# Mutational analysis of a minibinder against a carrier domain-containing protein

The target was a carrier domain-containing protein from unclassified Candidatus Omnitrophota.

Target sequence: MNREKILTVIMDFLEKRGKLPEDKKKIFSYRYLETGHIDSFGMIQLIMSLEDEFGIELQPEHLENLEGLSTVGGLVDLVETRVKAKR

Starting binder sequence: QERRDLRREMRELVRRMRRRPRAAQLFAALIEIDMQVQGEKLRRELEEGADDAGAASRAVRAFVDRYNAELEAFTAFMRLLEEAEEDEDEDQ

Computed backbone of the complex, before any changes:
């Protein structure tokens, strides 16, 4: 599985819209919604970018894990899970 | 330059979203997540600043402003979806 590619797509999206943490070791725990980096409109744009890049389709029930989706690492995990399930 | 890119992104998003079932439910789920995150943030800020009425007022105002921004975004998105569906119907 290409977790690094998933992370890169997420980081590129967020960097265009705001400043990422200076300490890159903290990127996986970065709380991009709580900080106001993006709102839900930005989030749906991010999801659509991830869907296009990795050939997946996220459904509302896949988005029920608040703690998982509130960090960059959790979003990486969600995308990875959906890519694996697609097979 | 950047302004044109954002407008293209908005059009492309709507074009893709109009073709998938449950687009409104998807967006609503994302709003629910964001508001839960903001609500947790608000709870912590009120607890940490329990004796500071000014800080409490600013925290509540920020939460309300975020909620209103999310409602406006959803309304605009739904309007754009409706416009895209009307254009498609003319082609059918």
């Amino acid at each position: 599985m290409n977790r690094e590619k998933i992370l890169t797509v997420i980081m590129d999206f967020l960097e265009k819209r705001g400043k990422l943490p200076e300490d890159k070791k903290k990127i996986f725990s970065y709380r991009y919604l709580e900080t106001g980096h993006i709102d839900s409109f930005g989030m749906i744009q991010l999801i659509m970018s991830l869907e296009d890049e990795f050939g997946i389709e996220l459904q509302p029930e896949h988005l029920e894990n608040l703690e998982g989706l509130s960090t960059v690492g959790g979003l990486v995990d969600l995308v990875e899970t959906r890519v694996k399930a697609k097979r | 330059q950047e302004r044109r890119d954002l407008r293209r992104e908005m059009r492309e998003l709507v074009r893709r979203m109009r073709r998938r079932p449950r687009a409104a439910q998807l967006f609503a789920a994302l709003i629910e997540i964001d508001m839960q995150v903001q609500g947790e943030k608000l709870r912590r800020e009120l607890e940490e600043g329990a004796d500071d009425a000014g800080a409490a007022s600013r925290a509540v105002r920020a939460f309300v402003d975020r909620y209103n921004a999310e409602l406006e975004a959803f309304t605009a998105f739904m309007r754009l979806l409706e416009e895209a569906e009307e254009d498609e119907d003319e082609d059918q």

All structures were modeled, and every effect on binding was predicted from them rather than measured.

## 1. I33->H and K41->R

In the starting binder, I33 lay against target L63 and L66, while K41 touched target E34 and hydrogen-bonded to its backbone. With I33->H and K41->R, predicted binding was essentially unchanged. H33 contacted target L66 and L69 and hydrogen-bonded to the L66 backbone, and R41 reproduced the lysine's interactions. Both replacements seemed to be adequate substitutes, but neither was kept.

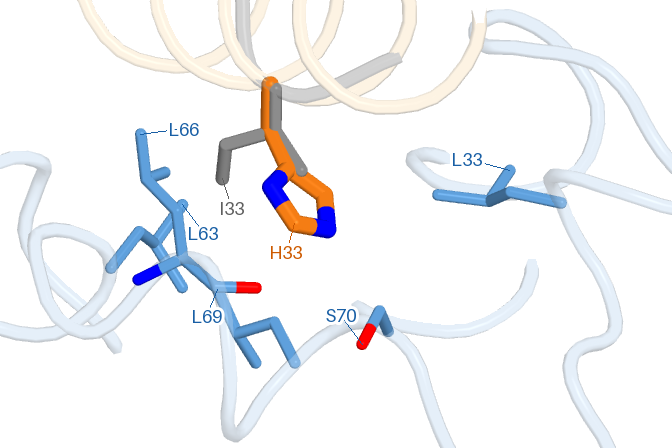
I33->H near target L63, L66 and L69, with the old side chain gray, the new one orange and target residues blue. These views use one predicted model apiece and draw its polar contacts as dashes; the text counts only contacts that most of the models share.

## 2. E9->L and Q25->R

The mutations E9->L and Q25->R altered binder residues that only grazed target Q45 and P60, respectively. The calculation disfavored the pair. Although L9 met target F41 and Q45, and R25 met P60, the binder's loop lost contacts: R20 with the target L58 backbone, and R22 with P60 and E61. Another arginine near this already positive loop may have unsettled it.

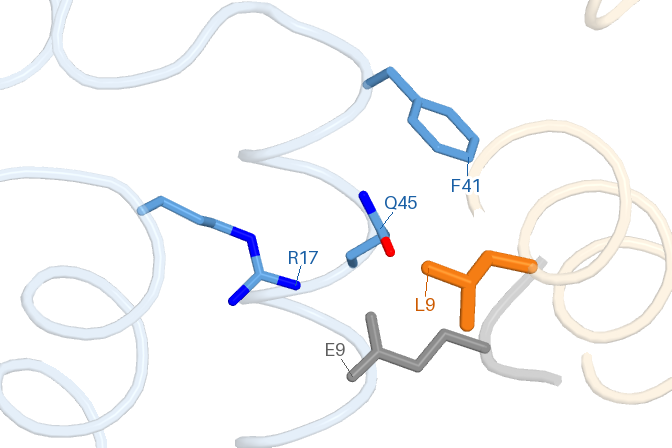
E9->L beside target F41 and Q45.

## 3. L13->M and V37->Y

Binder L13 rested on target F41 and I44, and binder V37 on target L33 and E34. The variant carrying L13->M and V37->Y was predicted to bind worse. M13 additionally reached target M48. Y37 exchanged target L33 for L66 and S70, while binder Q36 lost its hold on L66. The longer side chains may have fitted poorly despite their reach.

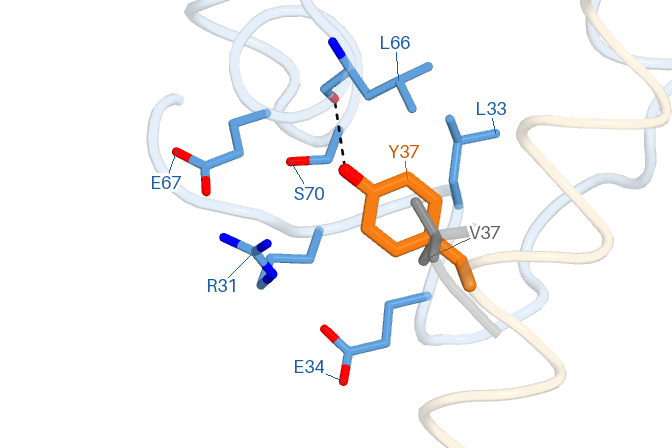
V37->Y among target L33, E34, L66 and S70.

## 4. R16->L and V37->I

This trial combined R16->L with V37->I. Binder R16 had lain along target M48 and formed a salt bridge with D52, while V37 had touched target L33 and E34. The result was expected to be a weaker binder. I37 added target L66 and S70, but L16 hardly reached M48, and binder R20 and R22 shifted among their partners. Removing a positive charge beside the target's acidic residues was a plausible cost.

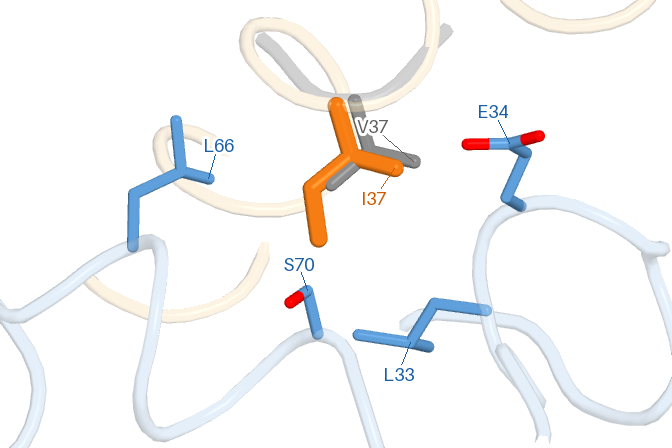
V37->I with target L33, E34, L66 and S70.

## 5. L13->K and L26->V

Two binder leucines were replaced through L13->K and L26->V, the first facing target F41 and I44, the second P60 and L63. The variant came out roughly level in the prediction and was not adopted. K13 gave up its packing and approached the like charge of target R17, whereas binder V26 and F77 both gained target I44. These effects may have offset each other.

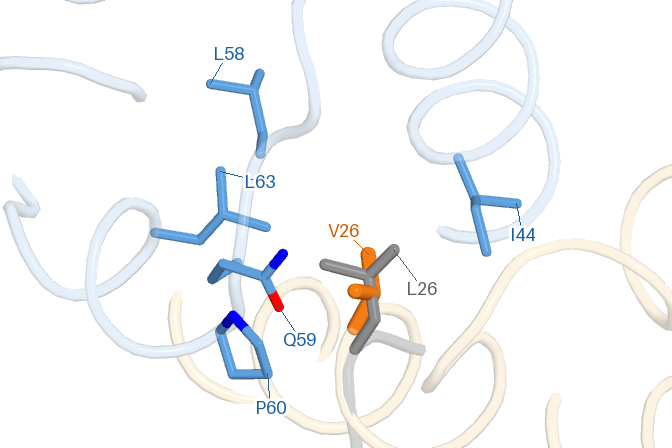
L26->V near target I44, P60 and L63.

## 6. L30->W and I31->M

The mutations L30->W and I31->M changed adjacent binder residues, one seated among target M43, I44, I47 and L63, the other skimming S40. Together they came out behind in the prediction. W30 retained the leucine's partners and added target L69, while M31 remained marginal. The contacts did not explain the loss, though tryptophan may have been too bulky for this hydrophobic patch.

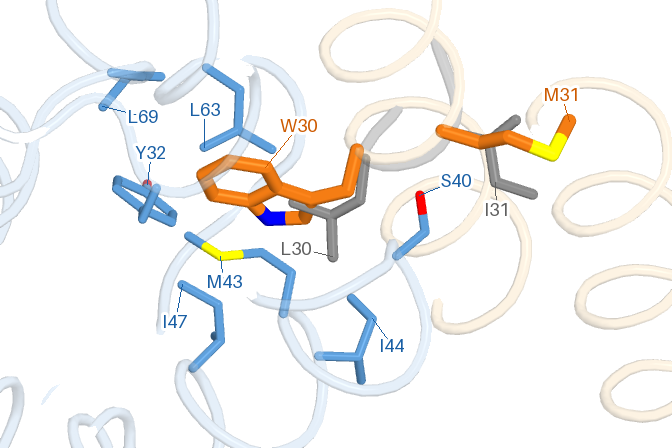
L30->W and I31->M facing target S40, M43, I44, I47 and L63.

## 7. L13->V and A29->R

Binder L13 covered target F41 and I44, while A29 scarcely met target P60. After L13->V and A29->R, the design was predicted to bind better, and it became the parent sequence. V13 kept target F41 and traded I44 for M48. R29 lay against target L63 and hydrogen-bonded to its backbone. Arginine's long aliphatic stem and hydrogen-donating tip probably suited that site, although neither mutation was tested alone.

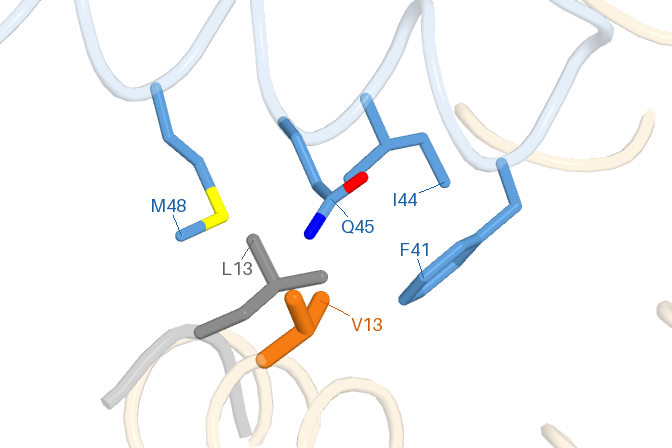
L13->V beside target F41, I44 and M48.

## 8. Q25->E and E70->I

The new parent sequence received Q25->E and E70->I. Binder Q25 had brushed target P60, and E70 had hydrogen-bonded to both the side chain and backbone of target S40, despite the nearby negative charge of D39. This variant was expected to be a far weaker binder. E25 settled against P60, but the isoleucine side chain could form neither hydrogen bond. Losing that polar anchor was the likely cause, even though binder D34 gained a bond to the S40 backbone.

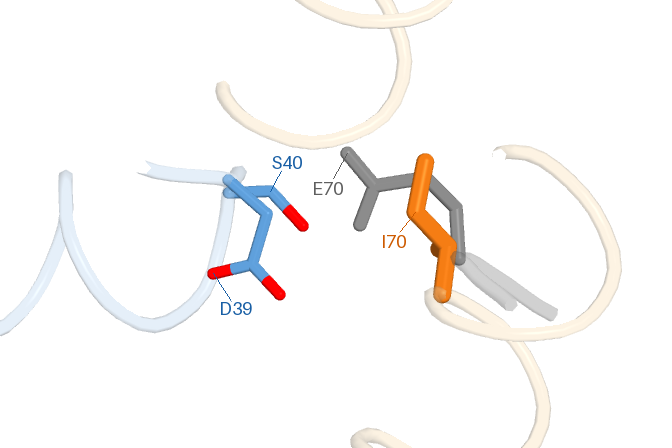
E70->I next to target D39 and S40.

## 9. R20->L and R29->V

The mutations R20->L and R29->V removed two binder arginines. R20 had paired with target E51 and hydrogen-bonded to the L58 backbone, and R29 had bonded to the target L63 backbone. The calculation disfavored the change. L20 found no stable partner, and V29 touched L63 without a hydrogen bond. Aliphatic side chains apparently could not replace the polar interactions at one or both sites.

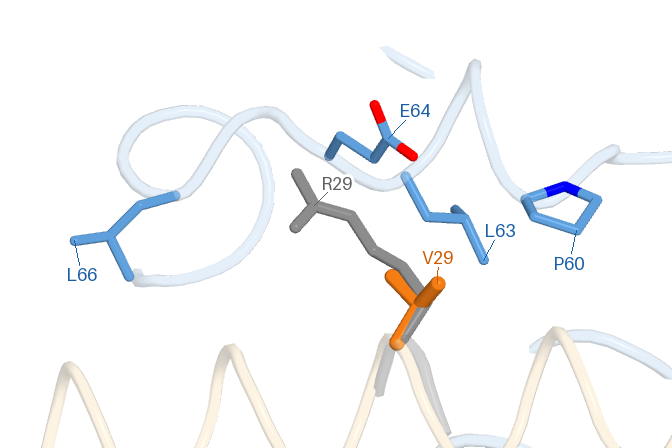
R29->V near target L63 and E64.

## 10. V13->W and K41->V

Binder V13 contacted target F41 and M48, and K41 hydrogen-bonded to the target E34 backbone. Introducing V13->W and K41->V gave a design predicted to bind worse. W13 added target Q45, but V41 lost the hydrogen bond, and binder L26 and E70 lost packing against target P60 and S40, respectively. The large indole may have shifted the binder on the target surface.

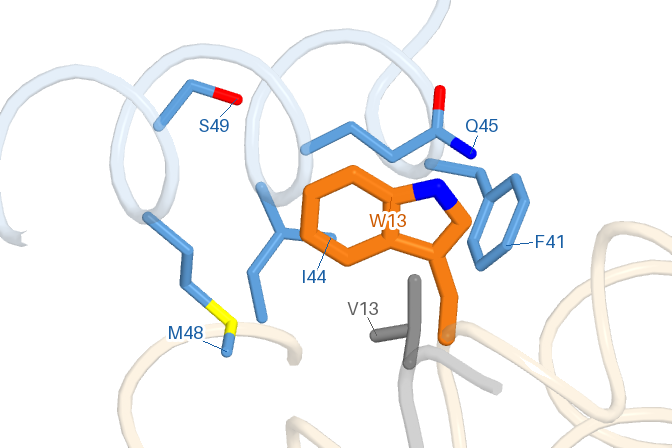
V13->W among target F41, Q45 and M48.

## 11. R16->H and R29->I

Here R16->H replaced the binder's partner for target M48 and D52, and R29->I its hydrogen-bond donor to target L63. The pair fell behind the parent sequence in the prediction. H16 and I29 still touched M48 and L63, respectively, but the salt bridge and backbone bond were gone. As in trial 9, packing alone seemed a poor substitute for arginine.

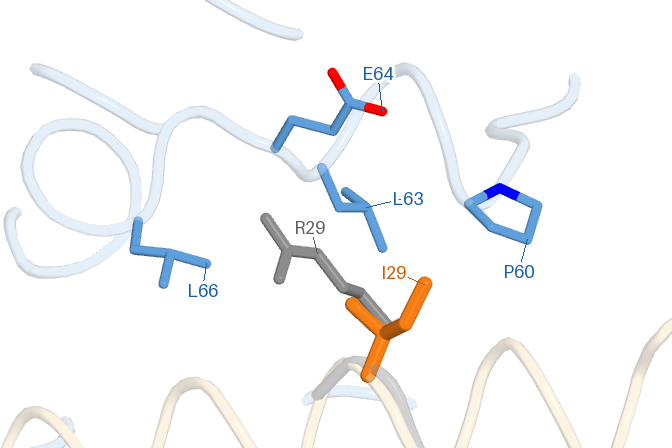
R29->I beside target L63 and E64.

## 12. Q25->Y and D34->N

The mutations Q25->Y and D34->N involved lightly engaged binder residues, the first near target P60, the second near target L33 and S40. The calculation strongly disfavored them. Y25 leaned on P60 and N34 hydrogen-bonded to S40, while binder E70 lost its packing there. These modest changes did not account for so large a drop, although the surroundings of S40 may have been sensitive.

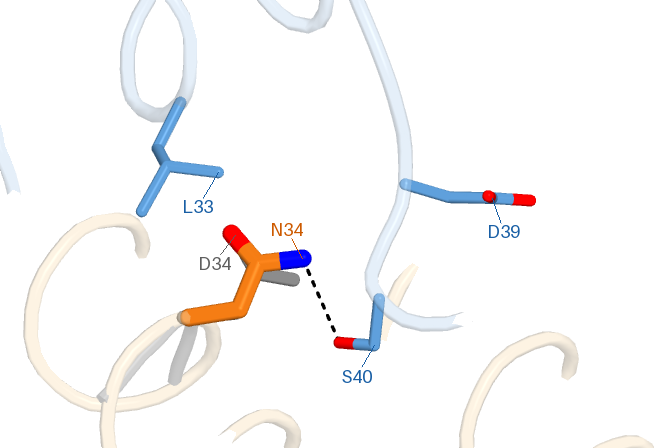
D34->N near target L33, D39 and S40.

## 13. R16->Y and E70->N

Binder R16 engaged target M48 and D52, and E70 held the side chain and backbone of target S40. With R16->Y and E70->N, a weaker binder was expected. Y16 kept M48 and hydrogen-bonded to target E51 but formed no salt bridge, and N70 bonded only to the S40 side chain. Neutral polar groups appeared to replace the charged ones incompletely.

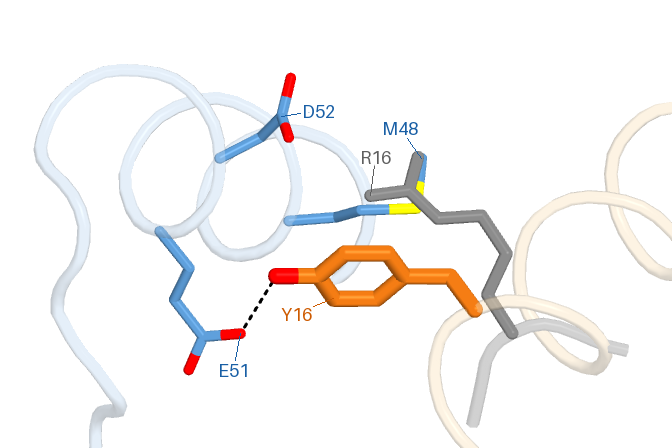
R16->Y facing target M48, E51 and D52.

## 14. R22->E and F27->Y

This trial paired R22->E with F27->Y. In the binder's loop, R22 had hydrogen-bonded to target Q59 and formed a salt bridge with E61, while F27, on the second helix, had covered target S40, F41 and I44. The variant came out ahead in the prediction and became the parent sequence. Y27 preserved the ring's contacts, and E22 touched target P60 but sat near the like charge of E61, so local contacts offered no clear explanation. The benefit may have been indirect, since binder E9 gained a hydrogen bond to target Q45 and binder R20 gained contact with target E57.

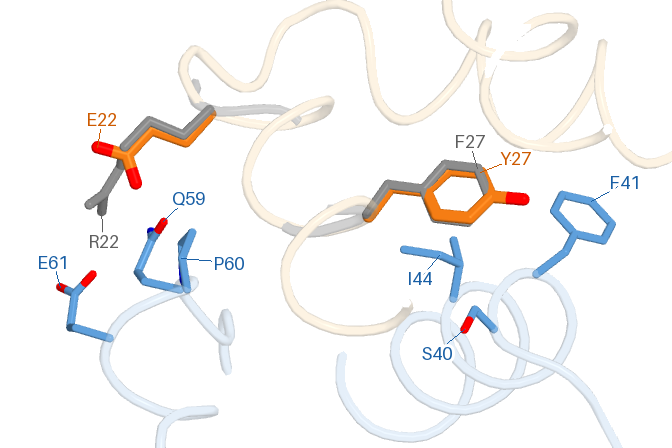
F27->Y and R22->E with target S40, F41, I44, Q59, P60 and E61.

## 15. R16->K and Q25->E

The mutations R16->K and Q25->E changed the binder residue spanning target M48 and D52 and the one bordering P60. The calculation showed no clear preference, and the parent sequence stood. K16 kept M48 without the D52 salt bridge, E25 met P60, and binder R20 paired with target E57. Positive charge at position 16 may therefore have mattered more than that particular bridge.

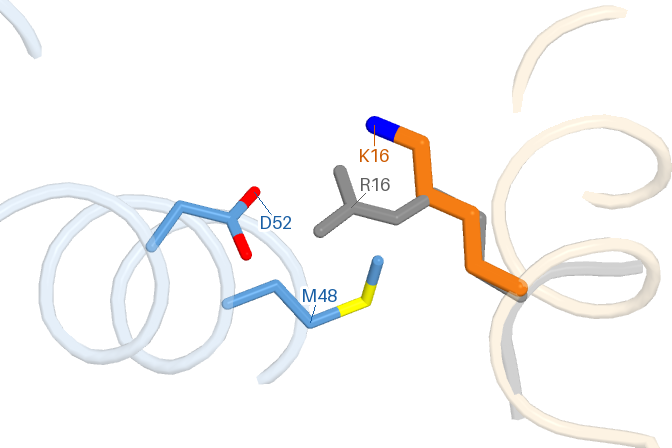
R16->K beside target M48 and D52.

## 16. Q25->E and Q36->S

Binder Q25 made glancing contact with target P60, and Q36 rested on target L66. The design with Q25->E and Q36->S was predicted to bind about equally well and was not retained. E25 closed on P60, while S36 largely withdrew from L66. Both sites seemed peripheral, which supported E70->I as the main liability in trial 8.

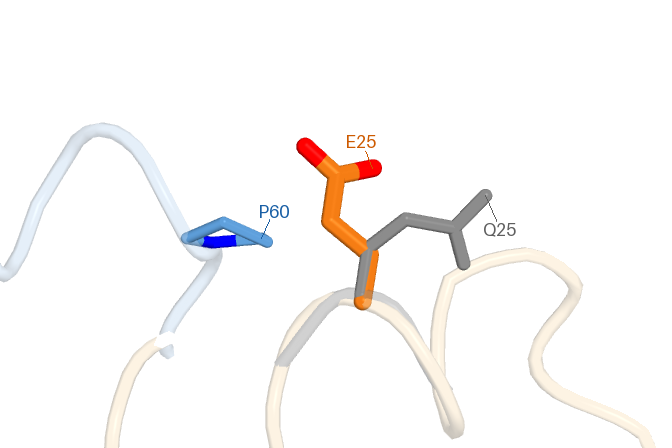
Q25->E next to target P60.

## 17. R16->M and K41->H

Before R16->M and K41->H, binder R16 engaged target M48 and D52, and K41 bonded to the target E34 backbone. The mutated design was expected to be a weaker binder. M16 retained only M48, and H41 scarcely reached E34. Every variant with a neutral residue at position 16 had fallen behind, suggesting a role for charge, although each carried a second mutation.

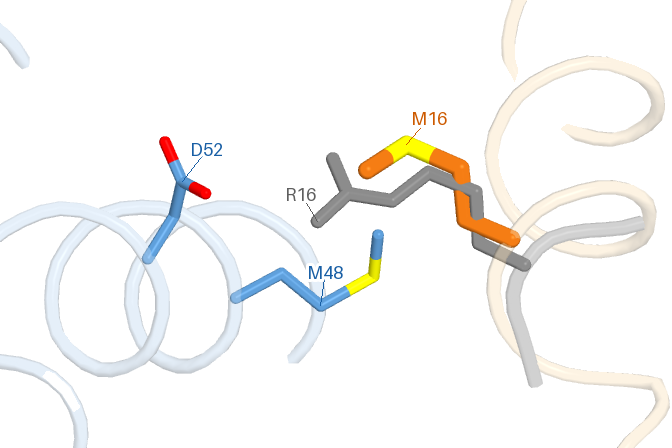
R16->M near target M48 and D52.

## 18. E22->M and Y27->A

The mutations E22->M and Y27->A replaced the binder glutamate beside target P60 and E61 and the ring covering target S40, F41 and I44. The variant was predicted to bind far worse. M22 kept P60, but A27 only grazed I44, and binder L26 lost target P60 and L63. Removing the aromatic ring probably left a gap that outweighed any relief from charge repulsion.

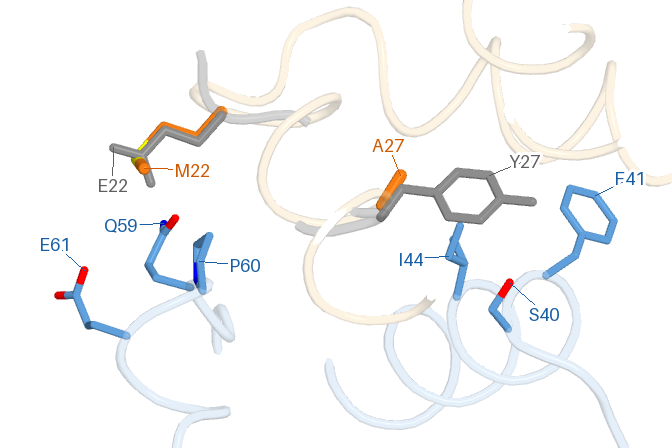
E22->M and Y27->A with target S40, F41, I44, P60 and E61.

## The resulting design and the target's preferences

The best design carried L13->V and A29->R from trial 7, together with R22->E and F27->Y from trial 14. It was expected to be a far stronger binder than the starting design, and its interface was modeled with confidence.

Final binder sequence: QERRDLRREMREVVRRMRRRPEAAQLYARLIEIDMQVQGEKLRRELEEGADDAGAASRAVRAFVDRYNAELEAFTAFMRLLEEAEEDEDEDQ

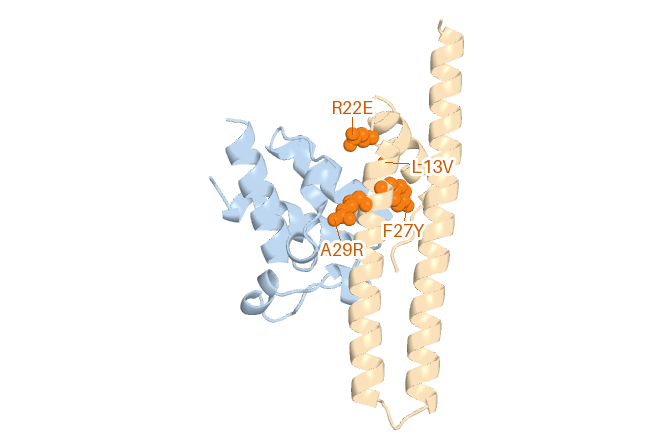
The final complex, with the target pale blue, the binder pale orange and side chains that differ from the start as orange spheres.

Because mutations came in pairs, preferences at single positions remained inferences. Over the target's hydrophobic surface of F41, M43, I44, I47, M48 and L63, the predictions favored a binder with compact valine at 13, an aromatic ring at 27 and leucine at 30. Around this core they favored polar anchors: glutamate at 70 for target S40, arginine at 20 for target E51 and the L58 backbone, arginine at 29 for the target L63 and E64 backbones, and lysine or arginine at 16 and 41, near target D52 and E34, respectively. Glutamate was accepted at binder positions 22 and 25.

The calculation disfavored variants that placed methionine or tryptophan at binder position 13, enlarged 30 or 37, or replaced the charged anchors with neutral residues. The largest predicted losses accompanied isoleucine at 70, asparagine in place of aspartate at 34, and alanine at 27. Overall, the predictions favored preserving the fitted core and its polar anchors over adding hydrophobic bulk.